Designing a minibinder for MORN repeat-containing protein 4

The target, from Elysia MORN repeat-containing protein 4: MFAPLADLFEITFIPLYEGNFAQGQFQGYGIFYRQDGMRYEGEFKAGSMHGLGIVSFADGSHGLPRNEGYFEKDRLVRREKCSRTIQRARDTARTARDQCS

The starting design, an 81-residue minibinder: GATVTVPNPFPNGAENLSDKELKKLVKKEVKKAVKKLVKSKKQKEKLKEVIDIIFEKVKKDKKLGIVQIPNITIKEVDDDQ

In silico complex, binder last:
Amino acid sequence: MFAPLADLFEITFIPLYEGNFAQGQFQGYGIFYRQDGMRYEGEFKAGSMHGLGIVSFADGSHGLPRNEGYFEKDRLVRREKCSRTIQRARDTARTARDQCS
Amino acid sequence: GATVTVPNPFPNGAENLSDKELKKLVKKEVKKAVKKLVKSKKQKEKLKEVIDIIFEKVKKDKKLGIVQIPNITIKEVDDDQ
């Protein structure tokens, strides 16, 4: 029996990051997806969540108190509204996703 | 069928790898992920094609600012065929 690849395997892809890169690292604006359903939308520096952004959890909530504000090295260090930065991150991720097709 | 996830070949977003080094890493991670599930000779022979598909996708995605995690579903082979 000759079996084509599709009879033996199916390959799909799940996003981990969509956004800007510099020097092979997450940089600028983007969205990072964690396997537990958490995501971060905002600024990145040297591969880390750094700058303004927001965390969403798997249930769609942002936590209490809300995890929106300034991040350094993957940690929220102060809370503040940053809707414009969040929108830029979403736009950047959408552009990257659209070019991937 | 059984589904496995291949770990992200770009840990911490670092990817100063040449295409050759990237393919070697993808090959290593795919083989490791499917080691206990791919048993038939037909599956093993087609694994090279699976690795090539994933490598080309990862290479294209890296250029576009995207990192994705491959999921591989291993379909059962009917011995009665």

The site is an exposed strand of the target, running from F9 to G19. The binder's second strand pairs with it through backbone hydrogen bonds, while the binder's second helix covers the target's hydrophobic F9, I11 and F13. Helical stretches of the target flank the site, around L8 and C100.

All structures and binding effects here are computed, not measured. Each mutant is made from the best design so far and compared with it. Mutated residues belong to the binder, and the residues they touch belong to the target.

What do L47P and I66L do? L47, in the helix, grazes F9, and I66, in the strand, rests against A96 and C100.

Result: Predicted binding is much weaker, and the mutant cannot be placed reliably on the target. Proline may disrupt the helix, though I66L could contribute too.

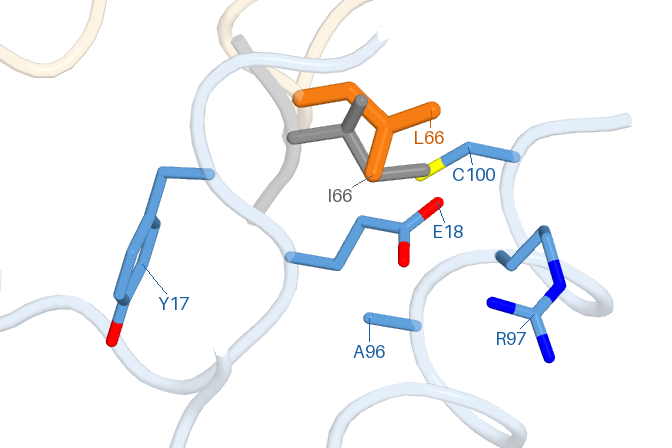
I66L near target Y17, E18, A96, R97 and C100, with the old side chain gray, the new one orange and target residues blue. Each close-up shows one of several predicted models, with close polar atoms joined by dashes; some don't hold up in repeat predictions, and the text doesn't count them.

How about T5S, Q43V and N71R? T5 brushes Q35, Q43 lies against F9, and N71 pairs with the T12 backbone while touching I14.

Result: Predicted affinity falls sharply, leaving no trustworthy model of the complex. Arginine may be too long for this strand position, but the cause cannot be isolated.

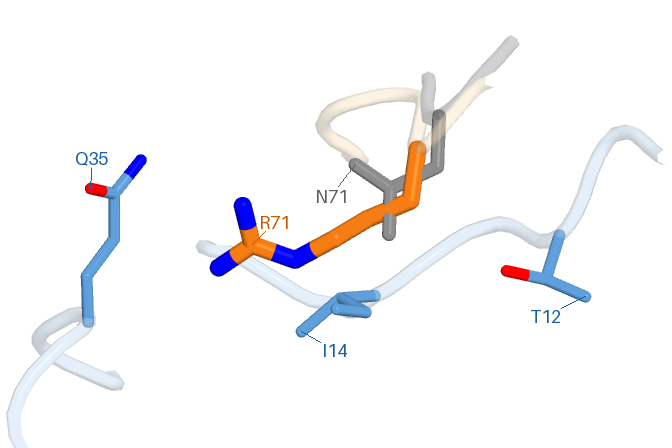
N71R near target T12, I14 and Q35.

What happens with K57Y and T73I? K57 leans on F13, and T73 meets both the backbone and side chain of E10.

Result: Predicted affinity is far lower, and the binding arrangement is uncertain. Both mutations make polar positions more hydrophobic, which evidently is not enough here.

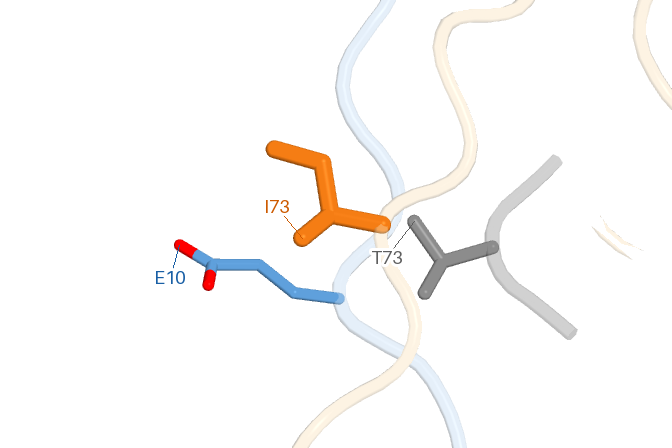
T73I beside target E10.

Does pairing E49M with I69F help? E49 just reaches L5. I69 bonds to the I14 backbone and sits against L16 and Q35.

Result: Predicted binding is much weaker, with no dependable placement. A rigid aromatic ring may fit poorly where isoleucine sits.

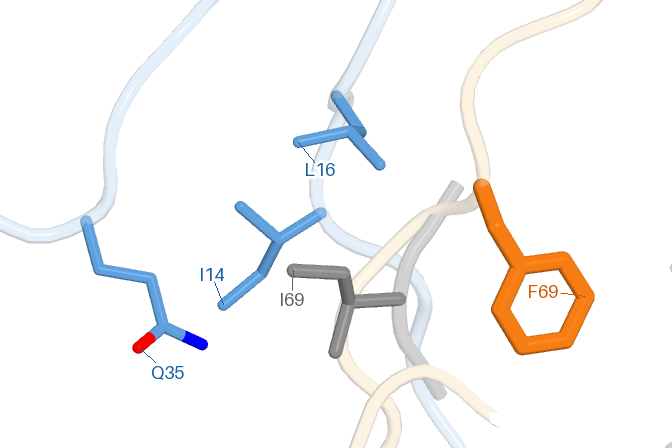
I69F, laid onto the earlier design's pose, near target I14, L16 and Q35.

What about E49D, K57R and I69N? The original residues touch L5 lightly, F13, and the I14, L16 and Q35 patch, respectively.

Result: Predicted affinity falls, and again the complex is unresolved. The first two mutations preserve charge, while I69N puts a polar group beside hydrophobic L16, a plausible cost.

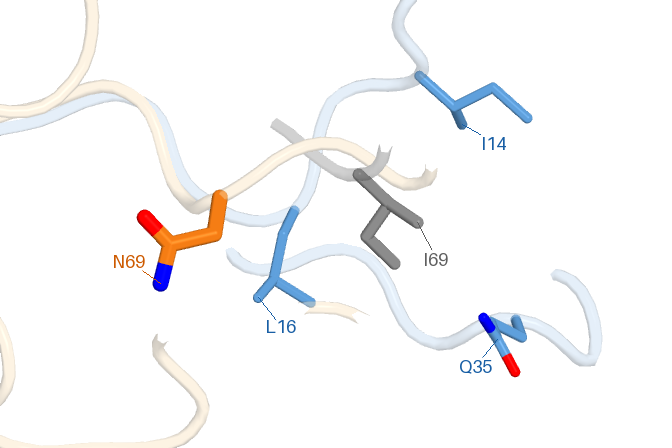
I69N, laid onto the earlier design's pose, near target I14, L16 and Q35.

How do D61N, L64F and V67A fare? D61 grazes C100, and L64 rests on Q99 and C100. V67 bonds to the backbone of L16 and Y17 and touches those residues and F21.

Result: Predicted binding is much stronger, making this the best design so far. N61 and F64 keep the same partners, and binder K60 now reaches C100. A67 retains the backbone bonds and the L16 contact but withdraws from F21. A smaller side chain may let the strands settle together while phenylalanine covers the target's helix more fully, though no single mutation can take the credit.

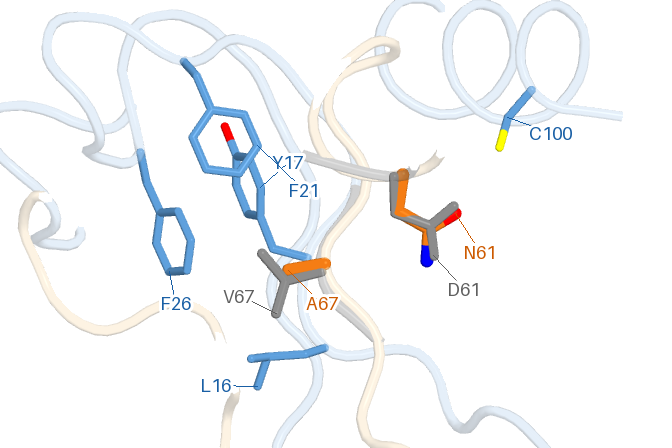
V67A and D61N with target L16, Y17, F21, F26 and C100.

What follows from Q43Y, F64Q and T73I? Q43 touches L8 and F9, F64 covers Q99 and C100, and T73 pairs with the E10 backbone.

Result: Predicted affinity is lower. Y43 keeps its partners, I73 adds contact with E10, and Q64 gains a hydrogen bond to the Q99 backbone, but binder K60 loses hold of C100. The new bond may be a poor trade for the aromatic surface.

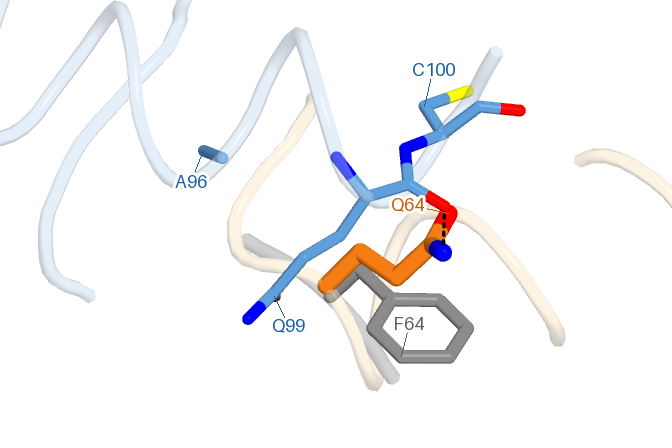
F64Q near target A96, Q99 and C100.

And G65K with I66L? G65, in the loop before the strand, bonds to the G19 backbone. I66 nestles among E18, A96, R97 and C100.

Result: Predicted binding weakens. K65 keeps the backbone bond and reaches F21, while L66 loses R97. The loop may need glycine's flexibility, or the pocket may prefer isoleucine's shape.

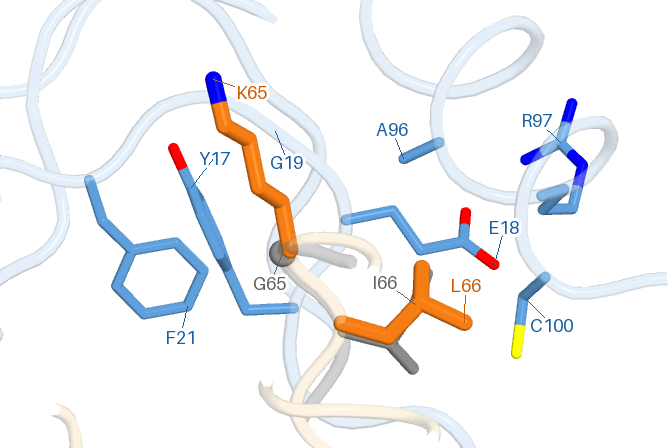
I66L and G65K with target E18, G19, F21, A96, R97 and C100.

What do P9I and E15D change? Both lie in a binder loop, where P9 has no lasting target contact and E15 touches G24 and hydrogen-bonds to the backbone of Q23 and G24.

Result: Predicted affinity rises, and this becomes the best design so far. I9 still has no steady partner, and the shorter D15 touches G24 without those hydrogen bonds. The contacts do not explain the gain.

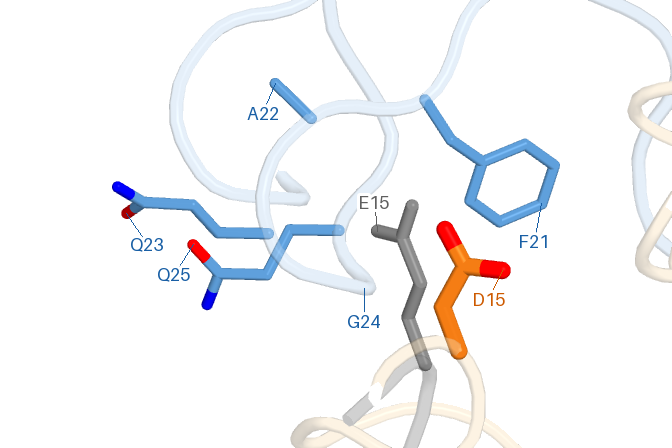
E15D near target Q23, G24 and Q25.

What is the effect of E49A, F64L and A67V? E49 now lies against L5, F64 against Q99 and C100, and A67 along L16 and Y17.

Result: Predicted affinity drops steeply. The binder shifts, A49 lets go of L5, and L64 only skims Q99. V67 presses on Y17 and F21, and its backbone bonding moves to G19. With two starting residues restored, this suggests that F64, A67 or both matter, although E49A clouds the comparison.

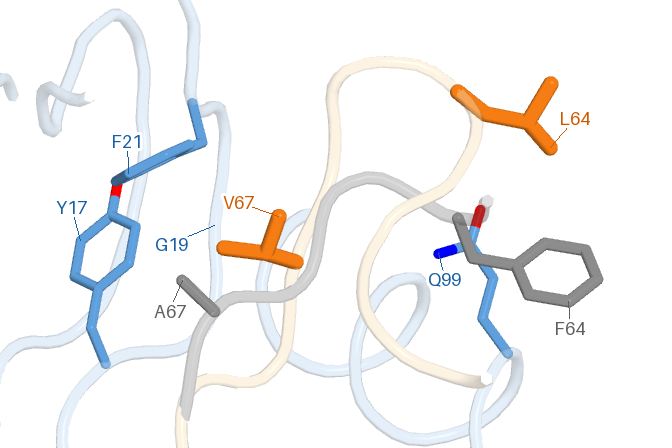
A67V and F64L, with the old binder laid onto the new pose, near target Y17, G19, F21 and Q99.

How about D15Y, G65A and I66V? D15 touches G24, G65 bonds to G19, and I66 fills the space between E18 and the target's last helix.

Result: Predicted binding is far weaker. Y15 and A65 both reach F21, and V66 loses R97. Added contact with F21 may mean crowding, and valine may underfill the pocket.

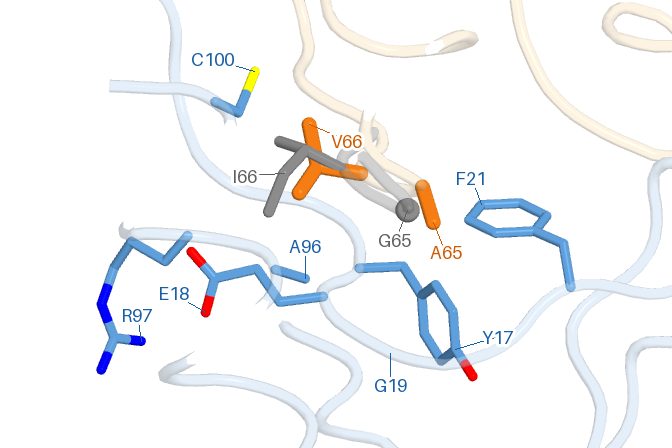
I66V and G65A with target E18, G19, F21, A96, R97 and C100.

What comes of Q43M, I53E and I72V? Q43 meets F9, I53 covers I11, and I72 brushes F9 and E10.

Result: Predicted affinity is much lower, without a reliable bound structure. A likely contributor is I53E, which sets a charge against hydrophobic I11.

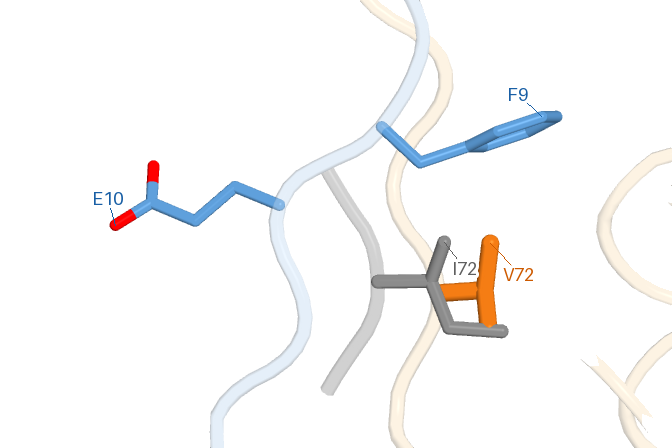
I72V, laid onto the earlier design's pose, near target F9 and E10.

What about A67L and N71V? A67 pairs with L16 and Y17. N71 touches I14 and bonds to T12 through both backbone and side chain.

Result: Predicted binding is weaker. The backbone bonds survive and L67 extends to Y17, F21 and F26, but V71 cannot make the side-chain bond to T12. That loss, or excess bulk at 67, may outweigh the added contacts.

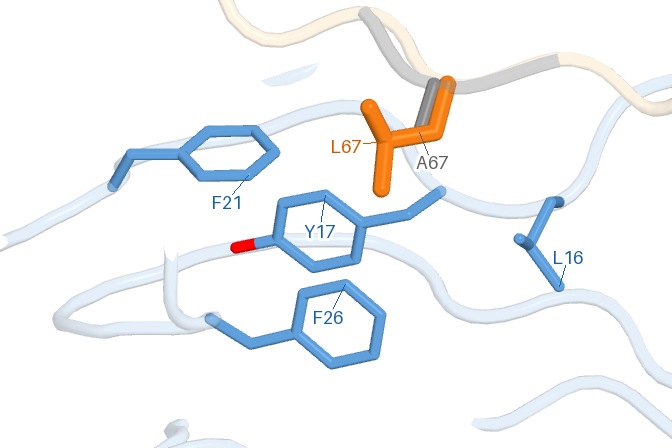
A67L with target L16, Y17, F21 and F26.

How do G65K, A67P and P70Y behave together? G65 bonds to G19, A67 bonds to L16 and Y17, and P70 rests on F13.

Result: Predicted affinity falls a long way, and the binder slides. Y70 spreads over F13, I14 and P15, but K65 loses G19, P67 bonds there instead, and binder I66 leaves its pocket. Proline has no backbone hydrogen to donate, which probably upsets the strand pairing.

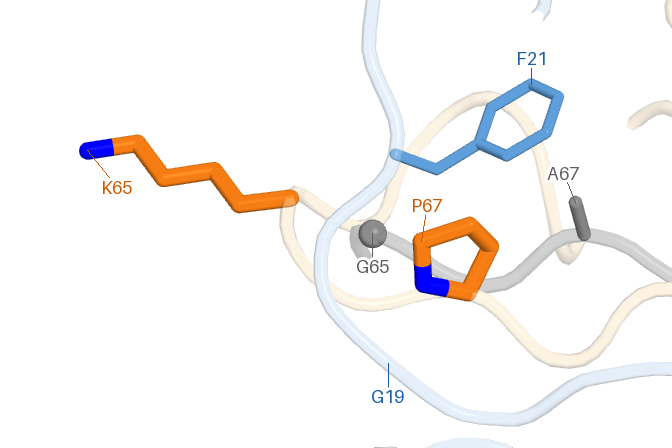
A67P and G65K, with the old binder laid onto the new pose, near target G19 and F21.

What if G65K and A67P come with D15E instead? D15 touches G24, while G65 and A67 bond to the target strand.

Result: Predicted binding is again much weaker, this time with no credible placement. Since the loss recurs without P70Y, the shared pair is the likely cause.

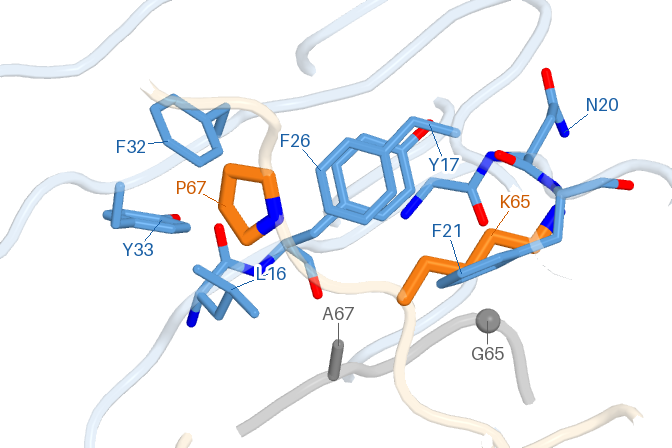
A67P and G65K, laid onto the earlier design's pose, near target L16, Y17, G19 and F21.

What do I54Y and Q68I do? I54, in the helix, spans I11 and F13. Q68, in the strand, lies along F13 and I14.

Result: Predicted affinity is far lower. Both new residues touch only F13, giving up I11 and I14. Tyrosine may be too bulky to fit between I11 and F13, and isoleucine lacks glutamine's reach.

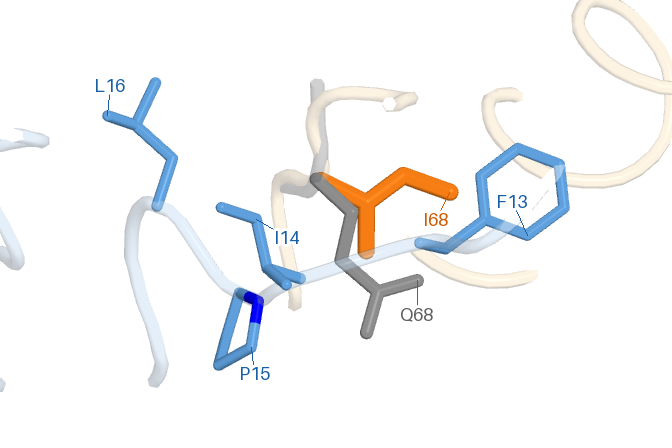
Q68I near target F13, I14, P15 and L16.

And K42E, K57I and I69G? K42 grazes A3 and L8, K57 leans on F13, and I69 bonds to I14 while covering L16.

Result: Predicted binding weakens greatly, and the complex cannot be modelled with confidence. Glycine removes the side chain covering L16 and tends to destabilize strands, which may account for part of the loss.

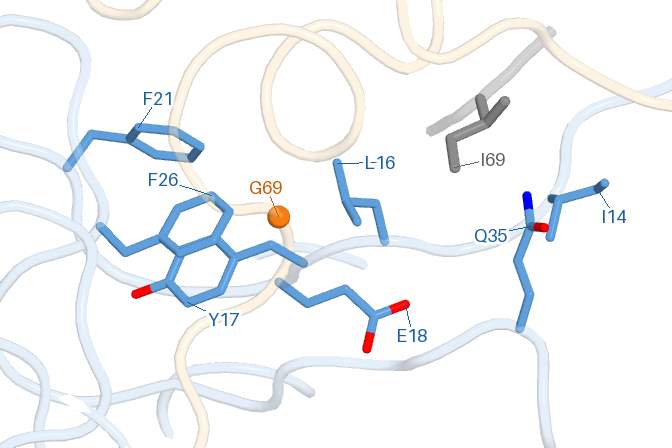
I69G, laid onto the earlier design's pose, near target I14, L16 and Q35.

What happens with Q43N and K75A? Q43 rests on F9. K75 lies across D7 and L8 and bonds to the backbone of A6 and L8.

Result: Predicted affinity falls. N43 only brushes L8 and F9, and A75 keeps just the L8 backbone bond. Both positions probably need length to reach this end of the site.

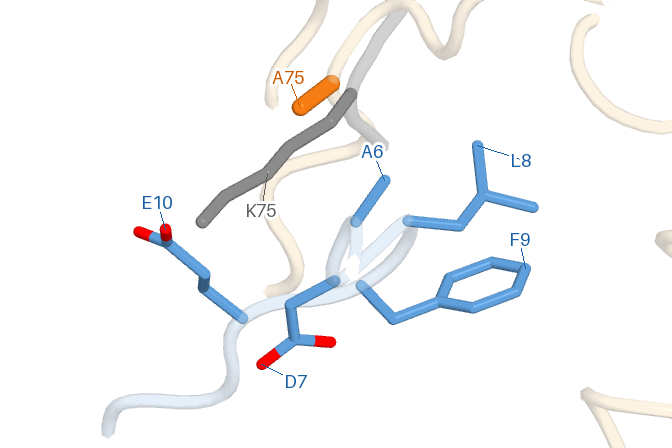
K75A near target A6, D7, L8 and F9.

How do V50A, G65L and I72V fare? V50 sits against F9 and I11, G65 bonds to G19, and I72 skims F9 and E10.

Result: Predicted binding is much weaker, with no convincing bound structure. Alanine may leave a gap over F9 and I11, and leucine may crowd the loop.

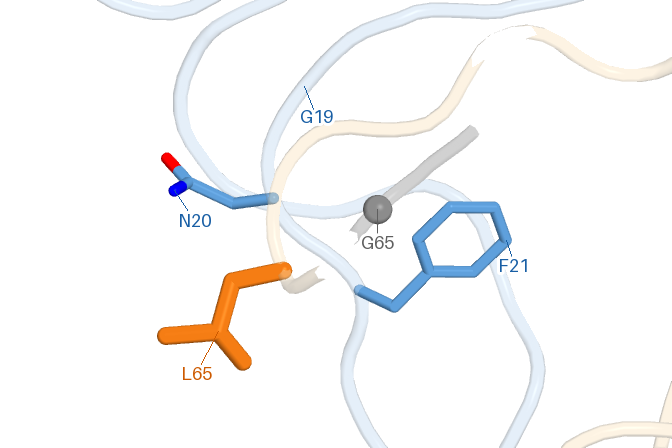
G65L, laid onto the earlier design's pose, near target G19, N20 and F21.

The best design overall carries P9I, E15D, D61N, L64F and V67A. Its interface is modelled with confidence, and its predicted binding is much stronger than that of the starting design.

Its sequence: GATVTVPNIFPNGADNLSDKELKKLVKKEVKKAVKKLVKSKKQKEKLKEVIDIIFEKVKKNKKFGIAQIPNITIKEVDDDQ

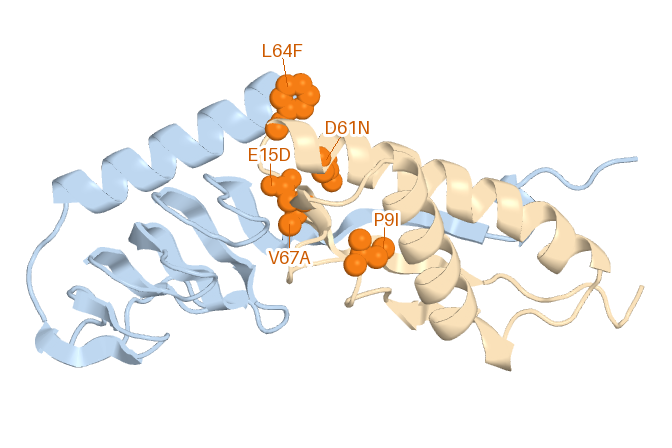
The final complex, with the target pale blue, the binder pale orange and the side chains that differ from the start as orange spheres.

What does this target want? Every mutant combines several mutations, so preferences at single positions are inferences. The predictions favor an intact strand pairing, with binder residues 65, 67, 69, 71, 73 and 75 bonding along the target backbone from G19 to L8. Along that stretch they favor glycine at 65, a small alanine at 67, isoleucine at 69 over L16, a polar asparagine at 71 for T12, and a long lysine at 75.

They also favor medium-sized hydrophobic side chains at binder positions 50, 53 and 54 over the target's F9, I11 and F13, with the long Q43 and K57 at the edges. Against the target's last helix, they favor an aromatic F64 and a snug I66. They disfavor new prolines in the helix or paired strand, charge against I11, and bulk directed at F21, where extra contact repeatedly accompanies weaker predicted binding.